User: The target is ThiS, a thiamine biosynthesis protein from Shewanella.

Target sequence: MESVNIYINDEPLTISSSQSFKALVDGQGVKIKSVALVCNSVLVPRAAWQERCCKEGDKIEIFSVVAGG

Starting minibinder: HRFEARRRRAAEEQKAELLEVLQNHAEEIRERLRRRHHHNGRELERRIDEMLRRMEQVPPAEALKVFRRIVEEFRAIIAEIEAAQ

Predicted complex (target, then binder):
Amino acid sequence: MESVNIYINDEPLTISSSQSFKALVDGQGVKIKSVALVCNSVLVPRAAWQERCCKEGDKIEIFSVVAGG
Amino acid sequence: HRFEARRRRAAEEQKAELLEVLQNHAEEIRERLRRRHHHNGRELERRIDEMLRRMEQVPPAEALKVFRRIVEEFRAIIAEIEAAQ
Repeated sequence: MESVNIYINDEPLTISSSQSFKALVDGQGVKIKSVALVCNSVLVPRAAWQERCCKEGDKIEIFSVVAGG
Repeated sequence: HRFEARRRRAAEEQKAELLEVLQNHAEEIRERLRRRHHHNGRELERRIDEMLRRMEQVPPAEALKVFRRIVEEFRAIIAEIEAAQ
């Protein structure tokens, strides 16, 4: 599997090209119901997180108020 | 015609998801206020309610922009609650 270079909240990160948005959110240690995920300025609906994976250069914002600071 | 209706429905669903996220956080903040008996708690709850009403009334096209602003406001309220220790 190849890796892709993405940005999460403006910070660069390299991940597997097969890693889903769901796995990405789980790695942030936040409650799923308290998270909004935005990719390239478009909301990624929660129902799509399990099946969608990041692409090279994706700009991701993970919004959570309480995610451990 | 048909594409426009689908786009409108999708945008409304996205707004509803954003609102749900805010409502979950609002509940958590309200619980923190009750536990702390914060001297400004009534005003902070009023601000939370106003922001939720604003999000409910915003057009779906503006929902993400308003959502981002409300998240910053909720973070500021939590910081104020924590600083009152």

Expert: Every structure and every effect on binding here is a computational prediction, not a measurement.

User: Should the binder mutant with E17->D, L18->K, E28->I and F74->I be considered a predicted gain-of-binding variant?

Expert: No, it is predicted to lose binding, so the starting sequence remains the working design. There, E17 and L18 in helix 1 rest on target L43, E28 pairs with target K31, and F74 in helix 3 meets target V65. The mutant cannot be placed reliably, so no single mutation can be blamed.

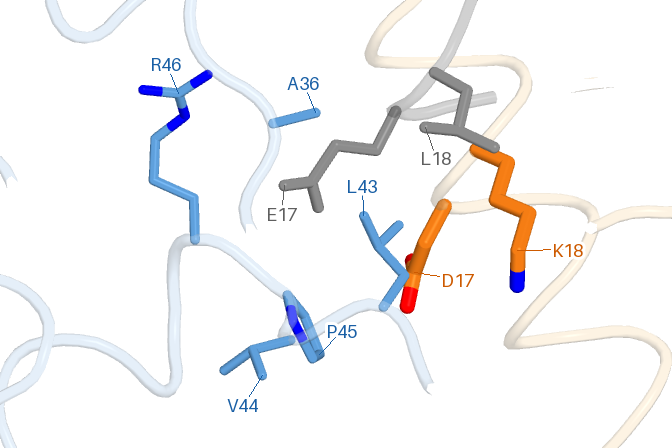
E17->D and L18->K near target L43, P45 and R46, with old side chains gray, new ones orange and target residues blue. Dashes in these pictures mark polar contacts in a single prediction; the text counts only contacts that most of the models share.

User: What are E17->R, L64->F, F74->M and R75->H expected to do to target engagement?

Expert: They probably weaken it, again leaving the predicted pose uncertain. Arginine at 17 might repel target R46, whose backbone E17 hydrogen-bonds, and phenylalanine might crowd target V38, where L64 sits.

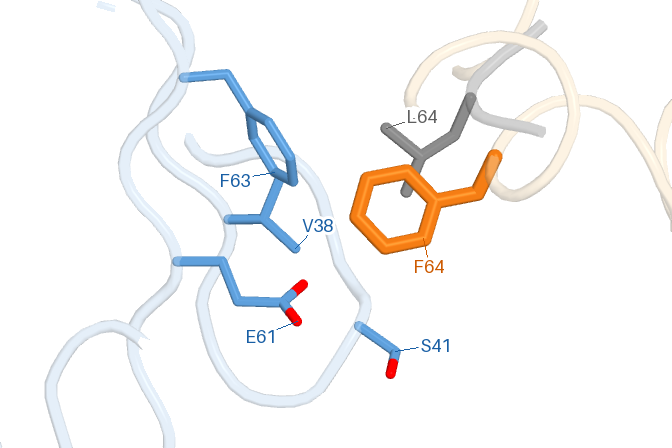
L64->F near target V38, E61 and F63.

User: Is V21->L with R68->W predicted to bind more weakly than the working design, or more strongly?

Expert: Much more weakly, by prediction. V21 fits against target S34 and V35, while R68 forms a salt bridge with target E61 and leans on F63. Added bulk or lost charge could be responsible, but no dependable pose emerges to settle it.

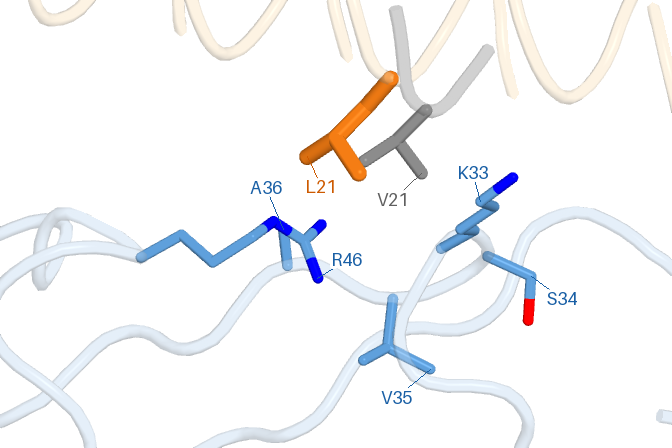
V21->L near target S34, V35 and A36.

User: Pick the word for the predicted binding of Q14->D with R75->K: stronger or weaker?

Expert: Stronger, as modelled, and this becomes the working design. D14 lies on target L43 as Q14 does. K75 gives up arginine's hydrogen bond to the target S64 backbone and only grazes that region, so the contacts don't explain the gain.

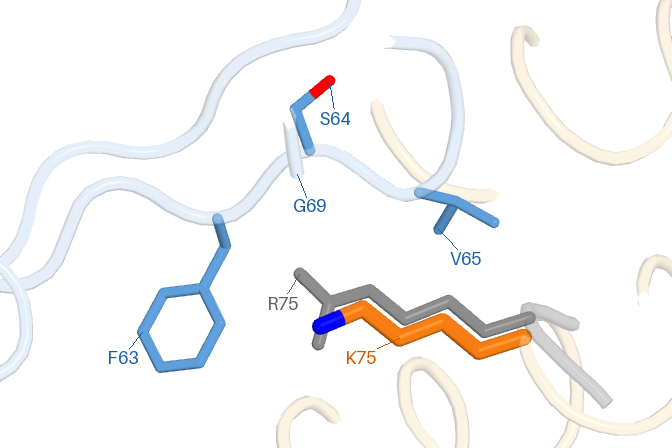
R75->K near target S64, V65 and G69.

User: Does K75->H with I78->M reduce computed binding?

Expert: No, predicted binding holds, and the working design is unchanged. H75 restores the bond to the target S64 backbone and rests on V65, while M78 has less contact with V65 than isoleucine. These changes may cancel, or both may matter little.

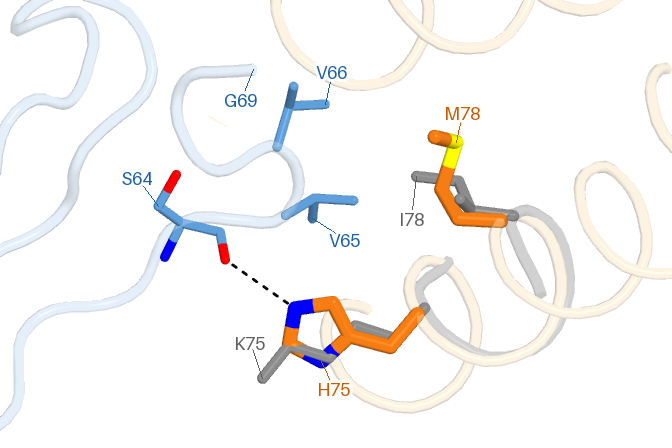
K75->H and I78->M near target S64, V65 and V66.

User: Are E17->T, E20->Q, V21->I and R68->Q expected to make a gain-of-binding mutant?

Expert: No, a large loss is predicted. T17 drops the contacts with target L43, P45 and R46. Q20 and Q68 lose the salt bridges to target R46 and E61, and I21 trades target V35 for A36. The combined loss of anchors is a plausible cause.

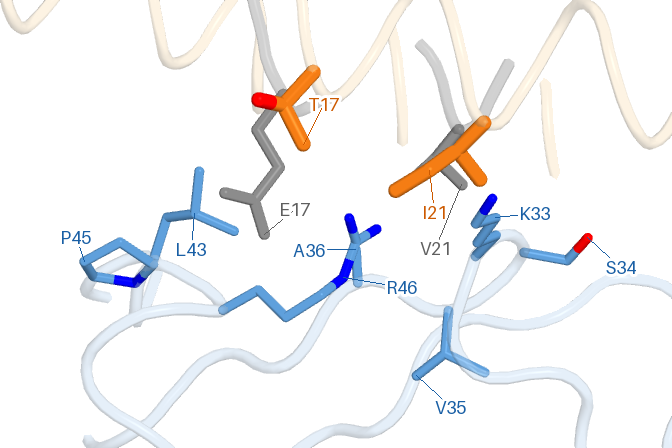
V21->I and E17->T near target S34, A36, L43 and R46.

User: Predict the consequence of H25->N, H39->Y, P60->A and F74->M.

Expert: Stronger engagement is expected, and all four enter the working design. The smaller N25 keeps histidine's hydrogen bonds to the backbone of target S34 and V65, and flexible M74 takes over phenylalanine's contact with V65. Binder N24 also settles against target K33. Positions 39 and 60 have no lasting target contact before or after, and the credit cannot be divided.

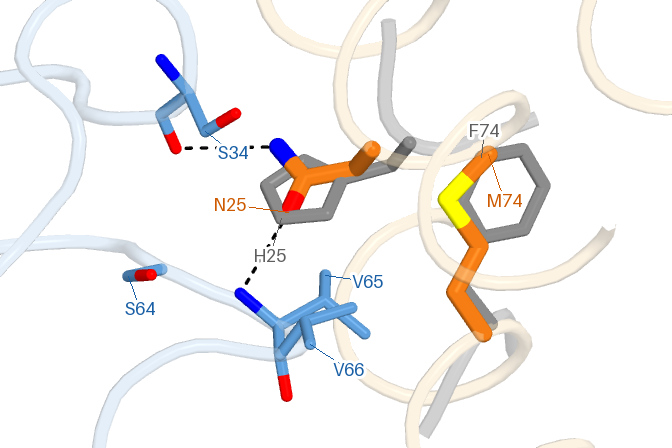
H25->N and F74->M near target S34, V65 and V66.

User: Would predicted binding be weaker or stronger with V21->I and L64->A?

Expert: Far weaker, as modelled. I21 touches the same target residues as valine, S34, V35 and A36, but A64 no longer reaches target V38, and binder E17 slips off target L43 while gaining a salt bridge to R46. Lost hydrophobic packing is a likely cause, though crowding at 21 may contribute.

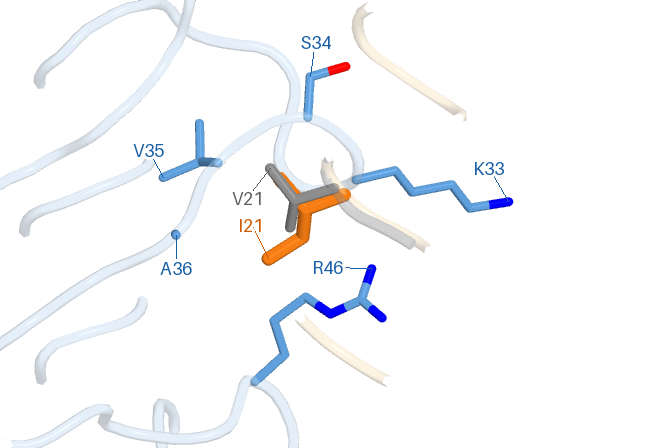
V21->I near target S34, V35 and A36.

User: Is the prediction stronger or weaker for E28->S with I29->L?

Expert: Neither; it is about equal, so both mutations are dropped. S28 loses the salt bridge to target K31 but stays against V66, which L29 now brushes. That bridge seems dispensable.

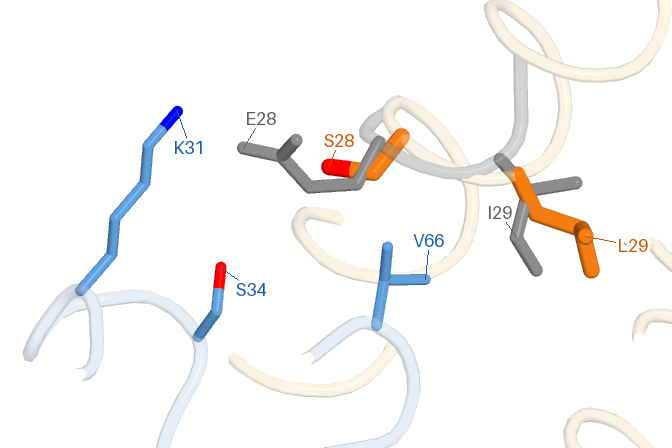
E28->S and I29->L near target K31 and V66.

User: Is E28->Q with R32->K expected to reduce binding?

Expert: No, modelled binding holds, and the working design stays. Q28 exchanges the bridge to target K31 for a hydrogen bond to S34. K32, like arginine, only skims target V66.

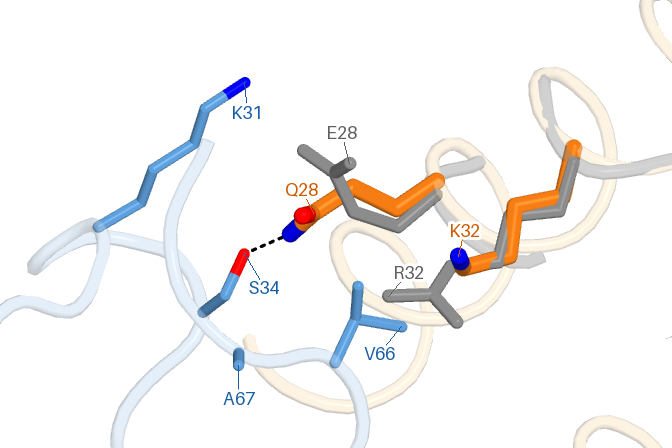
E28->Q and R32->K near target K31, S34 and V66.

User: Is there a computed gain of binding from D14->L, E20->W, E28->I and I78->Y?

Expert: No, the prediction is neutral, and none carries forward. L14 adds contact with target P45, W20 lies on target K33 and R46, and Y78 rests on target V66. The salt bridges from 20 and 28 vanish, though binder E17 forms one with target R46. Extra hydrophobic contact may merely offset the lost charge pairs.

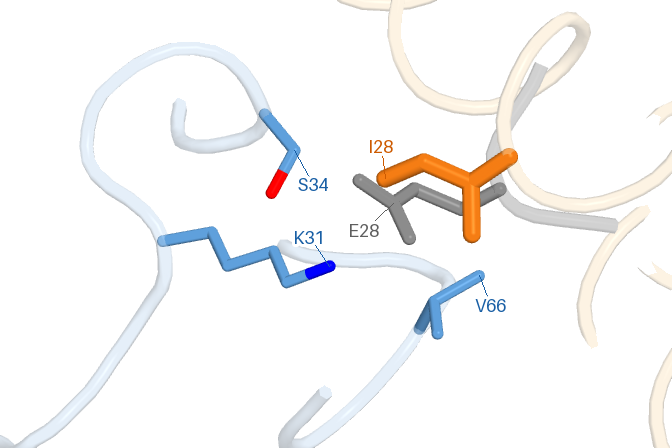
E28->I near target K31, S34 and V66.

User: How do D14->S, N24->L, R32->Y and F67->I affect modelled engagement?

Expert: They are predicted to weaken it. S14 still meets target L43, but leucine cannot make N24's hydrogen bond to the target K33 backbone, and I67 loses phenylalanine's packing on target A36 and F63. Y32 leaves target V66, and binder E20's salt bridge also goes. The losses at 24 and 67 are plausible causes, neither tested alone.

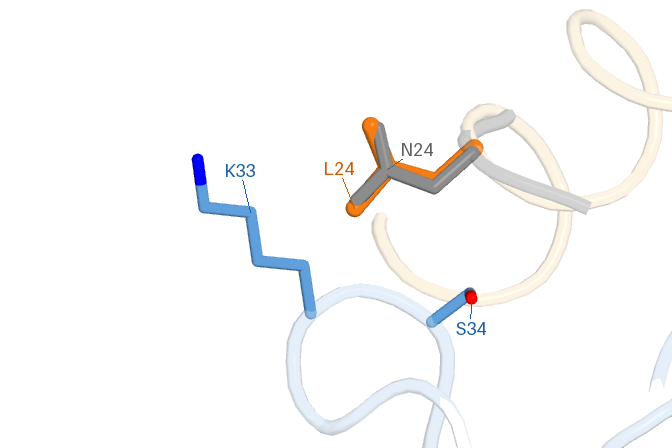
N24->L near target K33 and S34.

User: Would E17->Q with L64->A be expected to come out weaker or stronger?

Expert: Much weaker, the prediction says. Q17 retains the contacts with target L43 and P45 and the bond to the R46 backbone, while A64 again loses target V38. Both L64->A mutants fare very poorly, which suggests leucine's reach matters, although the lost charge at 17 could count too.

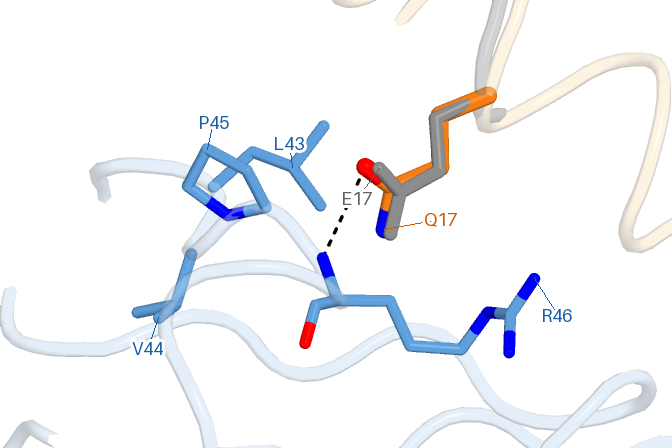
E17->Q near target L43, P45 and R46.

User: Which word fits the prediction for D14->W with R68->Y, stronger or weaker?

Expert: Weaker, as computed. W14 adds target V42 to its L43 contact. Y68 still lies on target F63 but offers E61 a hydrogen bond in place of a salt bridge. That acid may prefer a positive partner, or tryptophan may be too bulky.

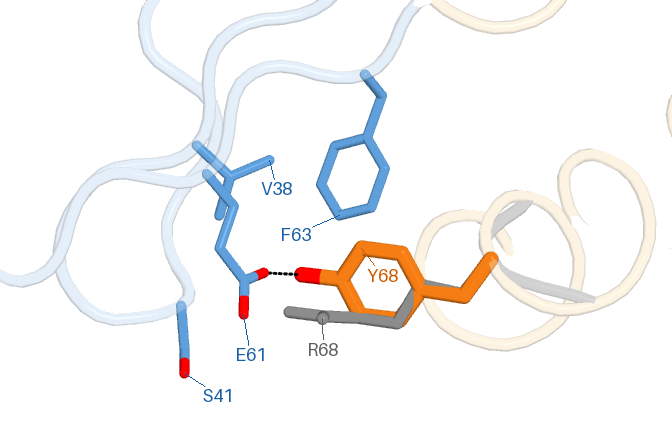
R68->Y near target E61 and F63.

User: Does D14->E with I78->M reduce predicted binding?

Expert: No, it is expected to hold, and the working design stands. E14 preserves the charge and the contact with target L43. M78 rests on target V66, which isoleucine only grazes, to no evident benefit.

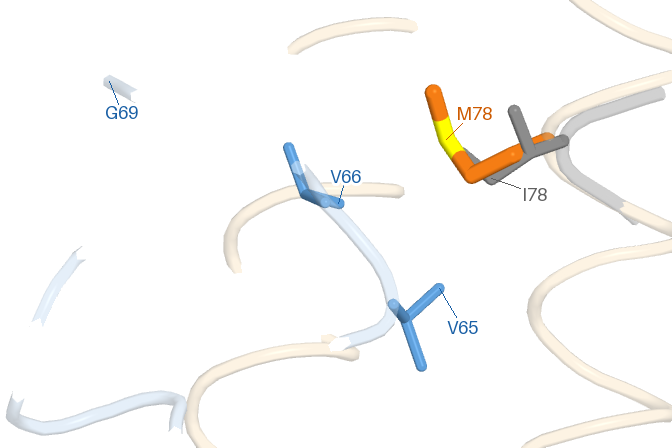
I78->M near target V65 and V66.

User: Should E28->D with R68->K be considered a predicted gain-of-binding mutant?

Expert: Yes, it is predicted to gain binding and becomes the working design. The shorter D28 keeps the bridge to target K31 and adds a hydrogen bond to S34, while K68 preserves arginine's contacts with target E61 and F63. Binder I29 now meets target V65, and binder E31 pairs with target K31. Keeping both charges on smaller side chains may allow a closer fit.

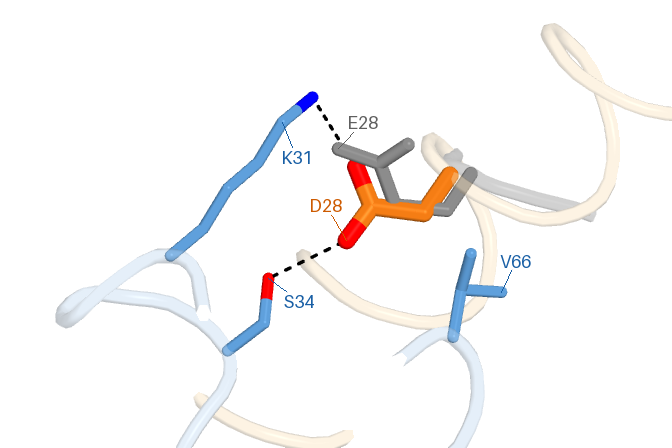
E28->D near target K31, S34 and V66.

User: Which design is best overall, and what does this target want?

Expert: That mutant is best, with a confidently modelled interface and far better predicted binding than the start. It carries Q14->D, H25->N, E28->D, H39->Y, P60->A, R68->K, F74->M and R75->K.

Final sequence: HRFEARRRRAAEEDKAELLEVLQNNAEDIRERLRRRHHYNGRELERRIDEMLRRMEQVPAAEALKVFKRIVEEMKAIIAEIEAAQ

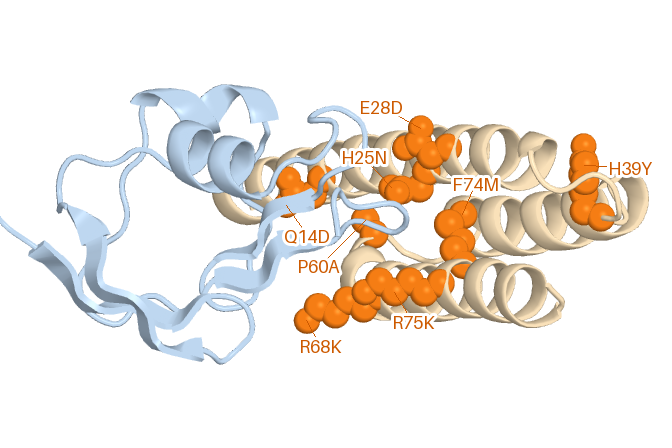
The final complex, with the target pale blue, the binder pale orange and side chains that differ from the start as orange spheres.

The predictions favor a hydrophobic center edged with polar anchors, though mutations always come in groups, so individual roles are inferred. In binder helix 1, they favor E17 and L18 on target L43, and a compact valine at 21 against target S34 to A36. Asparagines at 24 and 25 hydrogen-bond to exposed target backbone, and a short acid at 28 reaches both target K31 and S34.

In helix 3, they favor leucine at 64 on target V38, phenylalanine at 67 on target A36 and F63, and a positive residue at 68 for target E61. V71, M74 and K75 gather around target V65.

Binder positions 14, 28 and 78 tolerate varied side chains, but making them more hydrophobic brings no predicted gain. The predictions argue against replacing E17, enlarging V21, shrinking L64 or removing the charge at 68, since every mutant that does so fares worse.